Researcher: The target is an ester cyclase from Myxococcaceae, possibly just one domain of it: MATDSKAHARRFYAVLEEAIHTGNVALLDDVTRVDVIDHNPDPDMKPGREGIKEAFGGLRAALPDARFVIEDIVAEGDRVACRVTTRATHRGPFMGFAPTGRAISYTVIDILRFSEDGKLIERWGLVDEATLRKQLSARP

The starting design is a 70-residue minibinder: MSKEEAKKRLIELWKEYFEINRRAWELGILEELEEEFYRIYRFLRREARRLFPESESEFQRRYLSEFFFS

The predicted pose of the binder on its target:
């Protein structure tokens, strides 16, 4: 179970990255359950998988080349904590900032819970917003 | 993952958690993120109790002193 949760998390980020790069948000059907719960949703985010797809559509518009690097991963049962560095070029509106064209790099700590068949069923997230806002507002 | 590797990964997660917290406090956005911090804190604290059952305070002192004990 714990080893499976780490594998599920690694697959989840790989599928997210592919969905962003290709624009094929339907790939998320393979890694998220229809009724997934995000405990830290974006404002006005729809519930469930539809909300996740909507959020990642926005992420693709803002950060179409995003890469997710798992720095640390700790699993317990069906839950896994991941320290993830996101690296991207800021190409579209993001967090209220107009695109800057700049390279950005920021940390997210995710706690992910997976079903036995590897679909995400719950997420708790924490973005290093201070670092991100500094990068998005920085002048050349 | 071995228990010792899990301990090492947990220490790195805690360190990053507190650095993110410090930066949010310095920028003045900590209150906006209070629920996010609390939910992550609960998970990390539970894992600390599980992986370092001898003493949570000793874990904090030994590995997180710059964040708790000045």
């Amino acid at each position: 179970m714990a080893t499976d949760s780490k594998a599920h998390a690694r697959r989840f980020y790989a599928v997210l990255e592919e969905a962003i790069h290709t624009g094929n948000v339907a790939l998320l059907d393979d890694v998220t359950r229809v009724d997934v719960i995000d405990h830290n949703p974006d404002p006005d985010m729809k519930p469930g998988r539809e909300g996740i797809k909507e959020a990642f559509g926005g992420l693709r518009a803002a950060l179409p080349d995003a890469r997710f690097v798992i720095e640390d991963i700790v699993a317990e049962g069906d839950r896994v904590a991941c320290r993830v560095t996101t690296r991207a070029t800021h190409r579209g509106p993001f967090m209220g900032f107009a695109p800057t064209g700049r390279a950005i790099s920021y940390t997210v700590i995710d706690i992910l819970r997976f079903s036995e068949d590897g679909k995400l069923i719950e997420r708790w997230g924490l973005v290093d917003e201070a670092t991100l806002r500094k990068q998005l507002s920085a002048r050349p | 993952m071995s228990k010792e590797e899990a301990k090492k990964r947990l220490i790195e997660l805690w360190k990053e958690y507190f650095e993110i917290n410090r930066r949010a406090w310095e920028l003045g956005i900590l209150e906006e993120l209070e629920e996010e911090f609390y939910r992550i804190y609960r998970f990390l604290r539970r894992e600390a109790r599980r992986l370092f059952p001898e003493s949570e305070s000793e874990f904090q002192r030994r590995y997180l002193s710059e964040f708790f004990f000045s």

What does the site look like?

Modeller: The structures and outcomes here are all computed rather than measured, with each effect on binding judged from a prediction of the interface. The target's strands present a hydrophobic surface that includes Val74, Ala81, Ile109, Ile111, Trp124 and Leu126. Around it lie polar and charged residues such as Asn40, Asp72, Glu76, Arg83 and Asp128, and a helix bearing Glu129, Ala130 and Arg133.

The binder lays two helices across this site. Its first contributes Leu13, Glu16, Ile20 and Arg23, among others, and its second presents a face running from Ile29 to Arg50.

Researcher: What does Arg50Gln do, in the binder's second helix?

Modeller: Predicted affinity decreases. Arg50 rests against target Glu76, and glutamine keeps that contact while adding a hydrogen bond to it. Binder Arg39 also gains a hydrogen bond to the backbone of target His39. These contacts don't explain the decline. The starting design remains the parent, the best so far and the basis for new mutations.

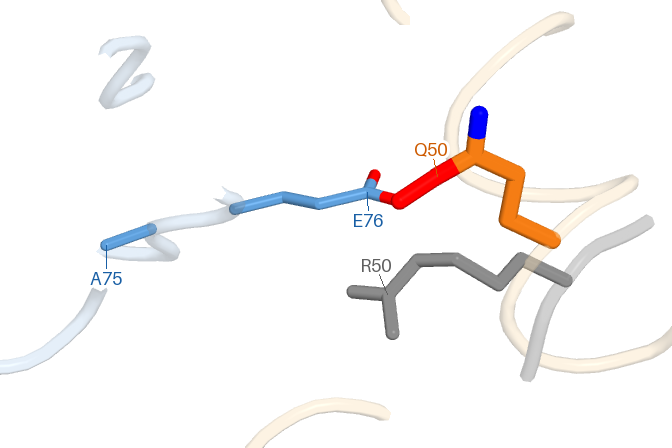
Arg50Gln beside target Ala75 and Glu76, with the old side chain gray, the new one orange and target residues blue. Throughout, dashed lines are the polar contacts of just the one model drawn; the text follows the consensus of the predictions, so the two can differ.

Researcher: And Glu36Ser, in the same helix?

Modeller: It scores far below the parent. Glu36 lies against Asn40 in a target loop, close to the like charge of target Glu129. Serine removes that charge, but the binder can no longer be placed with confidence. The glutamate's reach and polar tip may matter more than any repulsion.

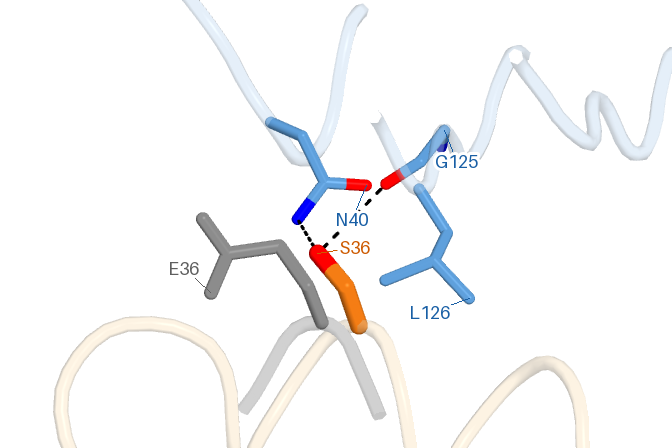
Glu36Ser with target Asn40, Gly125 and Leu126.

Researcher: How does Glu16Pro fare, in the first helix?

Modeller: Predicted affinity is lower. Glu16 forms a salt bridge with target Arg83 and touches Thr107 and Ile109. Proline makes no lasting contact, and the binder sits differently. Proline also lacks the backbone NH that a helix uses for hydrogen bonding, so distortion may add to the cost.

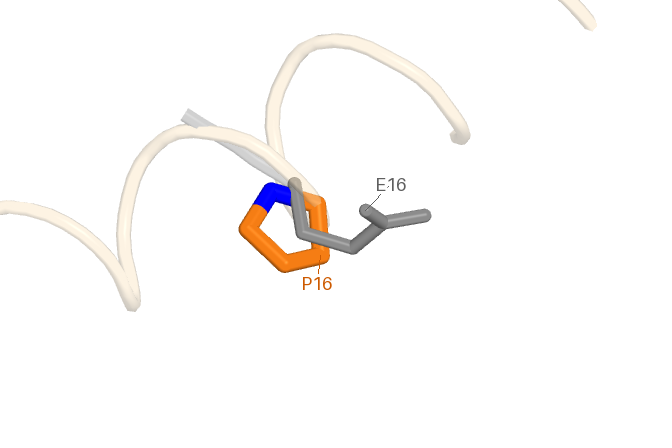
Glu16Pro, with the old binder laid onto the new pose and no target residue near enough to draw.

Researcher: What about Ile29Leu, early in the second helix?

Modeller: This design scores below the parent. Ile29 meets Glu129, Ala130 and Arg133 on the target's helix, whereas leucine misses Arg133. The side chains are equal in size but branch differently, which suggests that shape matters here.

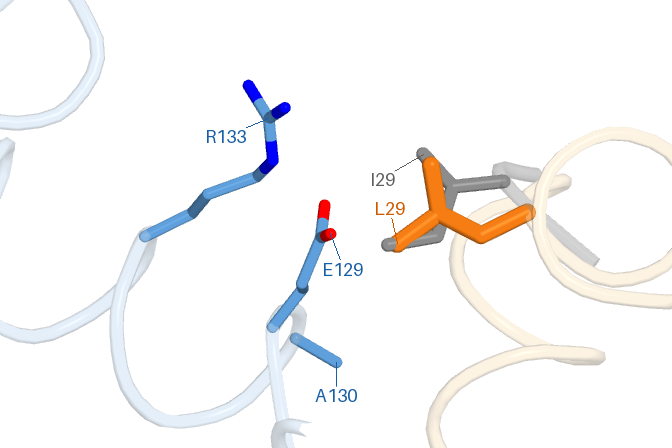
Ile29Leu with target Glu129, Ala130 and Arg133.

Researcher: And Ile40Val, midway along that binder helix?

Modeller: Predicted affinity is about the same. Ile40 sits on the hydrophobic strands, against target Ile109, Ile111, Trp124 and Leu126. Valine, one carbon smaller, loses Trp124 but keeps the rest, which apparently suffices. The parent keeps isoleucine.

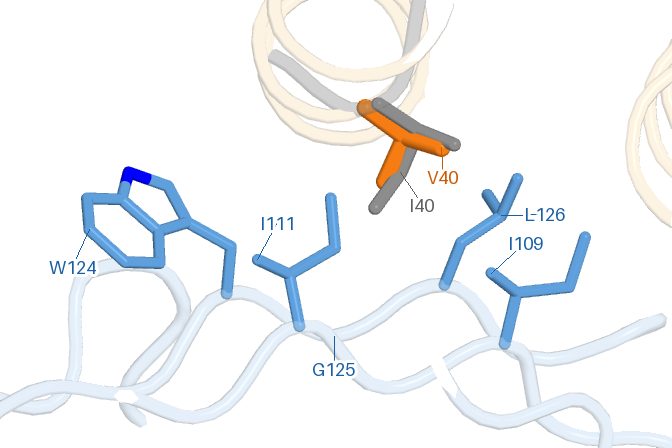
Ile40Val with target Ile109, Ile111, Trp124 and Leu126.

Researcher: What does Phe37Asp do, a helical turn earlier?

Modeller: Predicted affinity decreases sharply. The phenylalanine ring rests on target Leu126, and with aspartate the binder's placement becomes uncertain. A charge beside that hydrophobic surface probably has to shed water without gaining a partner, and the ring's packing is gone too.

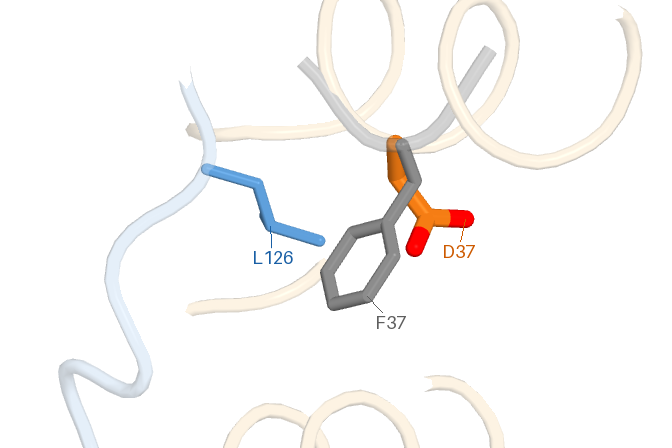
Phe37Asp laid onto the parent's pose, beside target Leu126.

Researcher: What happens nearby with Arg39Gln?

Modeller: Predicted affinity increases. Arginine lies against target His39 and Trp124. Glutamine gives up the histidine contact, stays on Trp124 and forms a hydrogen bond with target Asn40. A shorter, neutral amide may suit this polar edge better, since it can both donate and accept hydrogen bonds. This design becomes the parent.

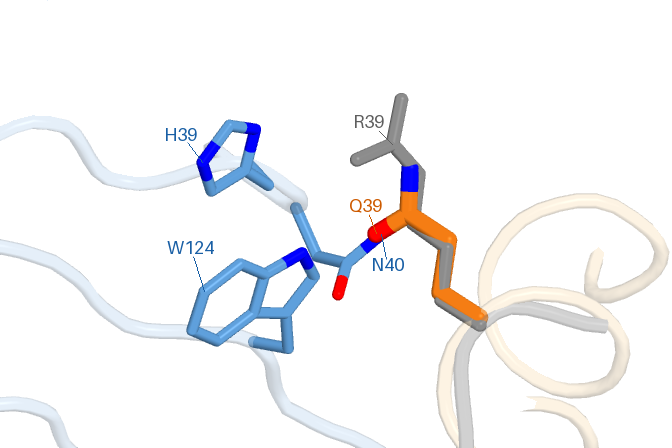
Arg39Gln with target His39, Asn40 and Trp124.

Researcher: How about Leu27Ala, late in the first helix?

Modeller: It scores about level with the parent. Leu27 touches target Ala130 and Arg133, while alanine only grazes Ala130. The leucine's packing at this rim seems to contribute little. The mutation is not carried forward.

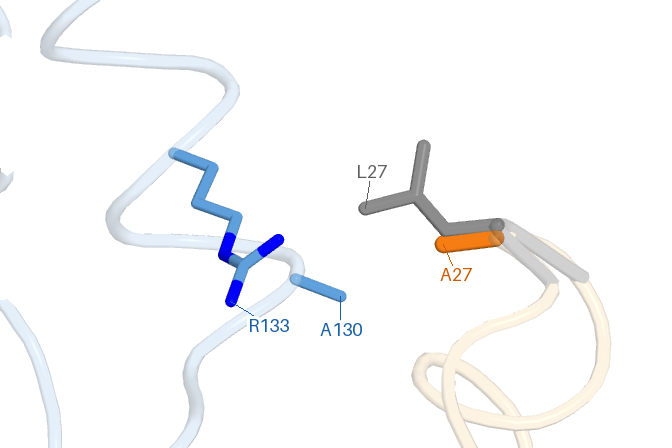
Leu27Ala with target Ala130 and Arg133.

Researcher: Back in the second helix, what does Arg50Phe do?

Modeller: Predicted affinity hardly changes. In this parent, Arg50 forms a salt bridge with target Glu76. Phenylalanine finds no consistent partner, and the binder adopts another pose. The contacts don't explain why losing the bridge costs so little. Arginine stays.

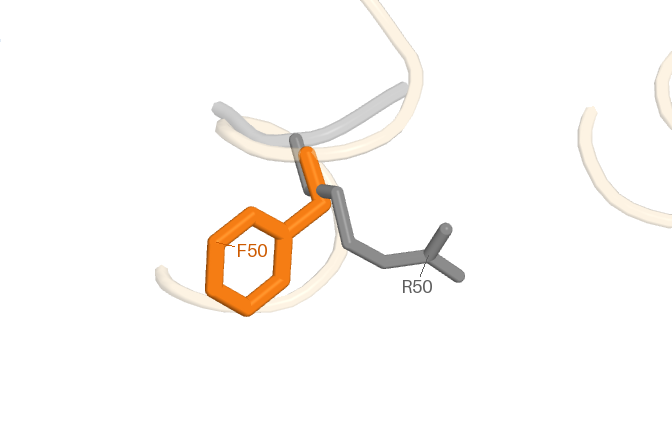
Arg50Phe, with the old binder laid onto the new pose and no target residue close enough to show.

Researcher: And Phe37Trp?

Modeller: Predicted affinity is much lower. Phe37 touches target Leu126, but tryptophan holds no stable contact with the target. Elsewhere, binder Met1 leaves target Lys6 and Ile73, and binder Glu16 loses its salt bridge to target Arg83. Binder Leu13, Phe43 and Glu47 gain contacts with target Asp72, Glu76 and Val74, respectively, without making up the loss. The larger ring probably doesn't fit, and together with the aspartate result this suggests that both size and hydrophobicity matter.

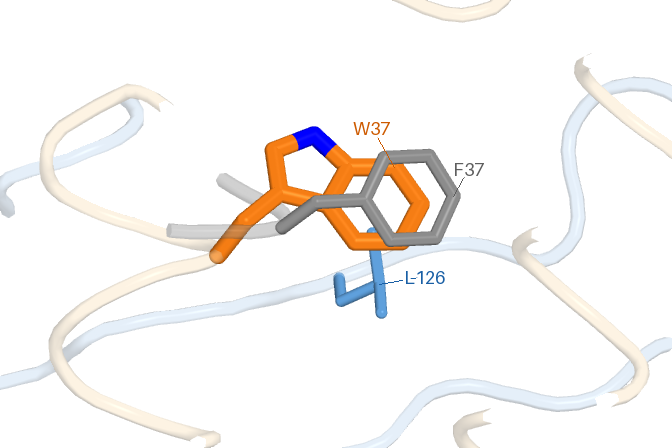
Phe37Trp beside target Leu126.

Researcher: What comes of Leu13Phe, in the first helix?

Modeller: The design scores roughly the same as the parent. Leu13 lies against target Val74 and Arg83. Phenylalanine has no persistent contact and the binder is positioned differently, so the even result doesn't show that a ring fits where the leucine sits. The parent keeps leucine.

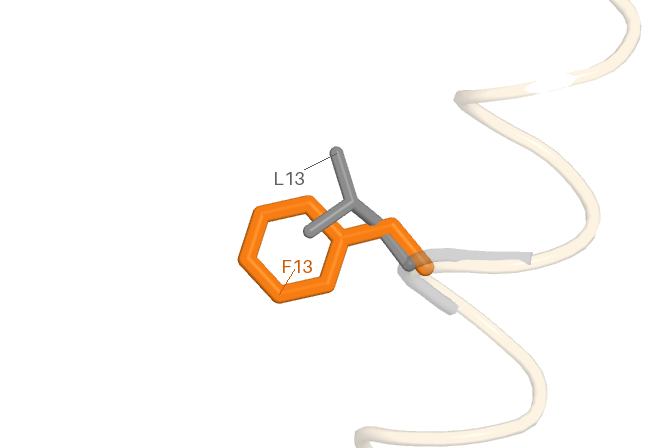
Leu13Phe, with the old binder overlaid on the new pose and no target residue within drawing range.

Researcher: And Ile11Val, close by?

Modeller: Predicted affinity is essentially unchanged. Neither side chain makes regular contact with the target, so trimming a carbon here presumably leaves the interface alone. Isoleucine is retained.

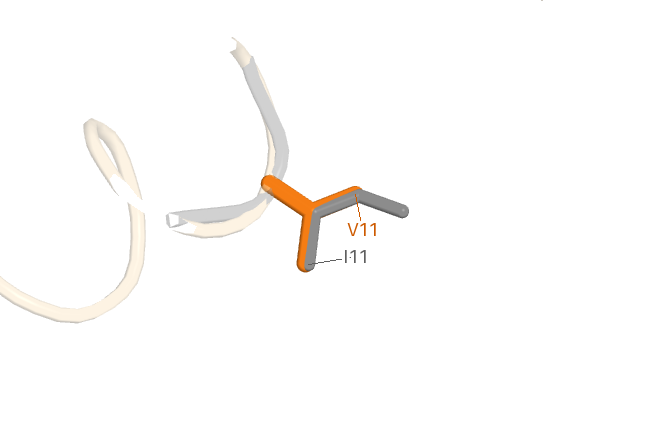
Ile11Val, with no target residue near enough to draw.

Researcher: How does Glu36Leu fare, in the second helix?

Modeller: It scores far below the parent. Glu36 here touches target Asn40 and Leu126, and with leucine no reliable binding pose emerges. Leucine might seem a natural partner for Leu126, but both it and the small, polar serine do badly. The position may need a long side chain that ends in a polar or charged group.

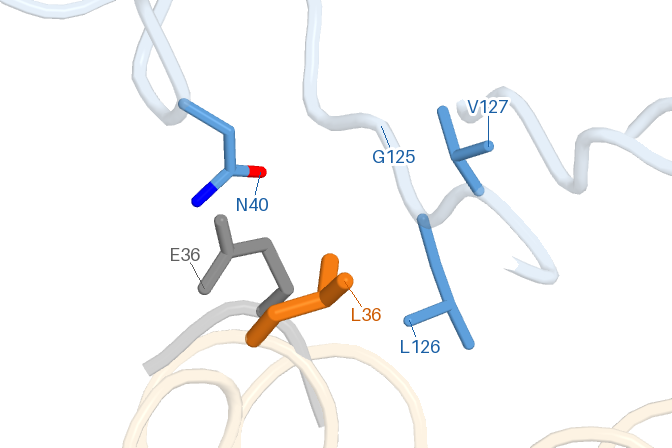
Glu36Leu laid onto the parent's pose, with target Asn40, Gly125, Leu126 and Val127.

Researcher: What about Arg23Pro, in the first helix?

Modeller: Predicted affinity decreases greatly. Arg23 makes a salt bridge with target Asp128 and a hydrogen bond to target Thr131. With proline, the prediction cannot confidently seat the binder. Proline can make neither interaction and may also kink the helix, and this design cannot separate those effects.

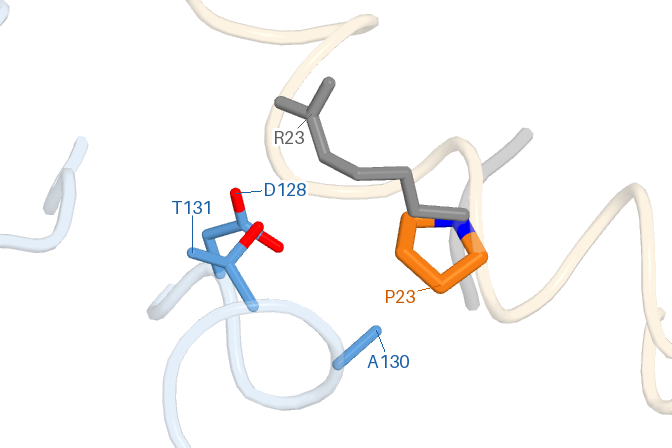
Arg23Pro laid onto the parent's pose, with target Asp128, Ala130 and Thr131.

Researcher: And Glu32Asp, in the second helix?

Modeller: There is little change in predicted affinity. Glu32 forms a salt bridge with target Arg133 but also sits near the negative charge of target Glu129. The shorter aspartate engages neither, and binder Ile29 loses its contact with Arg133. Losing an attraction and a repulsion together may roughly cancel out. Glutamate stays.

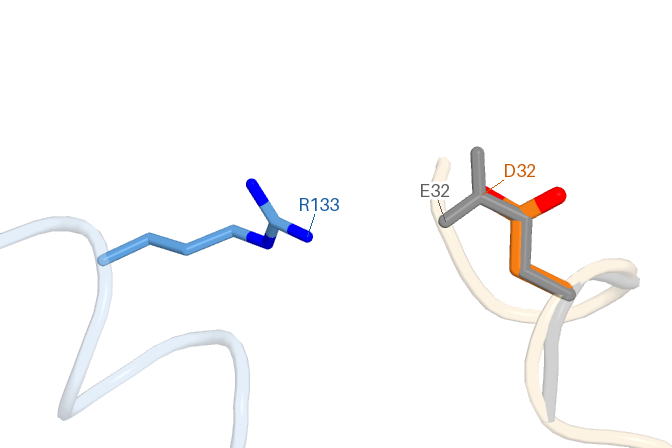
Glu32Asp beside target Arg133.

Researcher: What does Leu27Glu do?

Modeller: Predicted affinity stays about where it is. Like leucine, glutamate touches target Ala130, but it trades target Arg133 for a salt bridge with target Lys134. Binder Ile29 also comes away from Arg133. A salt bridge at the rim competes with water and may add little. As with alanine, the position looks tolerant, and the parent keeps leucine.

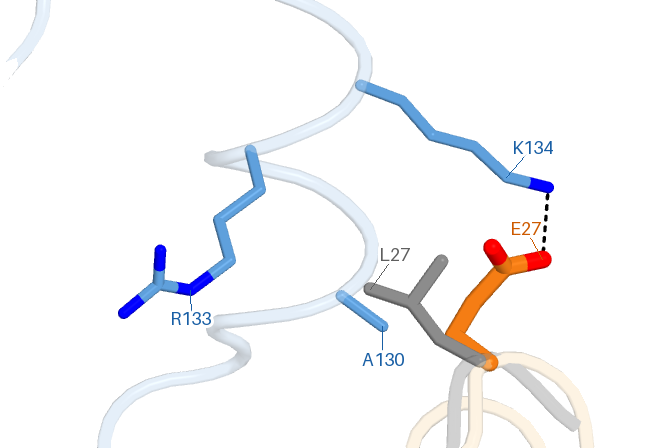
Leu27Glu with target Ala130, Arg133 and Lys134.

Researcher: How about Glu47Leu, late in the second helix?

Modeller: It scores above the parent. Glu47 lies against target Glu76, putting two negative charges together. Leucine keeps that contact without the charge and also reaches target Val74. Relief of repulsion and added hydrophobic packing may both help. This design becomes the parent, with Arg39Gln retained.

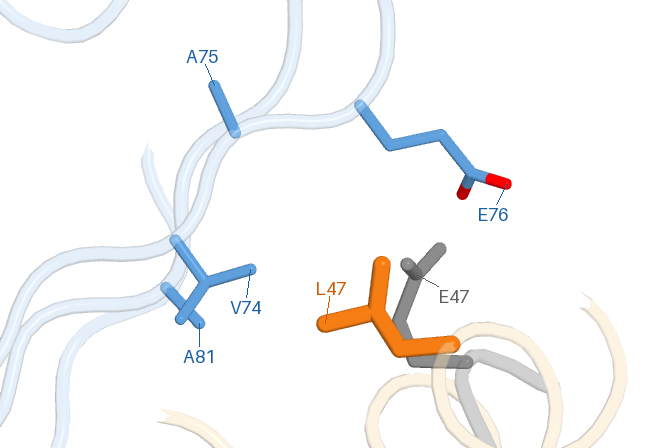
Glu47Leu with target Val74, Ala75, Glu76 and Ala81.

Researcher: And Ile29His, at the other end of that helix?

Modeller: Predicted affinity is lower. Isoleucine rests on target Glu129, Ala130 and Arg133, and histidine maintains none of those contacts. Binder Glu32 also loses its salt bridge to Arg133, and binder Glu36 its contact with target Leu126. A flat, polar ring seems a poor substitute for the branched hydrocarbon and may unsettle its neighbors.

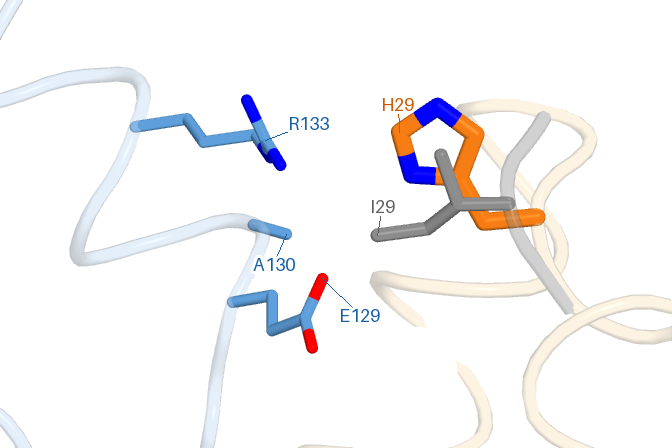
Ile29His with target Glu129, Ala130 and Arg133.

Researcher: Which design is best overall?

Modeller: Arg39Gln + Glu47Leu, whose predicted affinity is far higher than the starting design's and whose interface is confidently modelled. Leu47 lies against target Val74 and Glu76. Gln39 still touches target Trp124, but its hydrogen bond to target Asn40 is absent here, so that bond is an uncertain explanation for its benefit.

The sequence is: MSKEEAKKRLIELWKEYFEINRRAWELGILEELEEEFYQIYRFLRRLARRLFPESESEFQRRYLSEFFFS

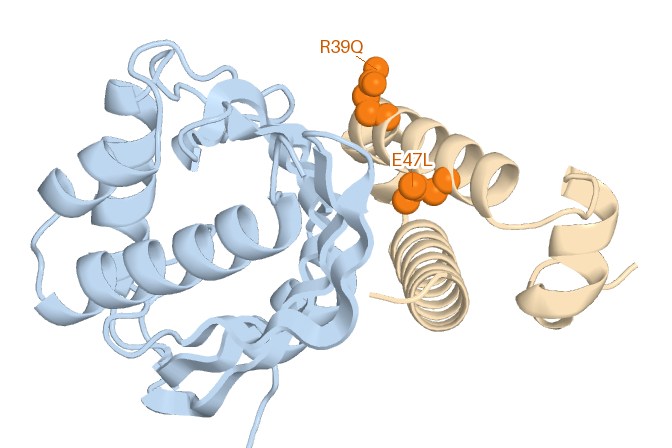
The final complex, with the target pale blue, the binder pale orange and the Arg39Gln + Glu47Leu side chains as orange spheres.

Researcher: What does this target want from a binder?

Modeller: The predictions favor a hydrophobic face over the target's strands, formed by binder Leu13, Tyr17, Ile20, Phe37, Ile40, Phe43 and Leu47, although Tyr17, Ile20 and Phe43 are supported by their contacts alone. Position 37 strongly prefers phenylalanine to aspartate or tryptophan, while position 40 accepts isoleucine or valine. Against the target's helix, binder position 29 does better with isoleucine than with leucine or histidine.

Around that face, they favor polar side chains on the binder: glutamate at 16 near target Arg83 and Thr107, arginine at 23 opposite target Asp128, glutamate at 36 by target Asn40, and neutral glutamine at 39 on target Trp124. Binder positions 11, 27 and 32 tolerate the mutations tried, and the evidence at 50 is mixed.

They disfavor proline within the first helix, serine or leucine at 36, charge or extra bulk at 37, and a glutamate at 47 facing target Glu76, where leucine gives higher predicted affinity.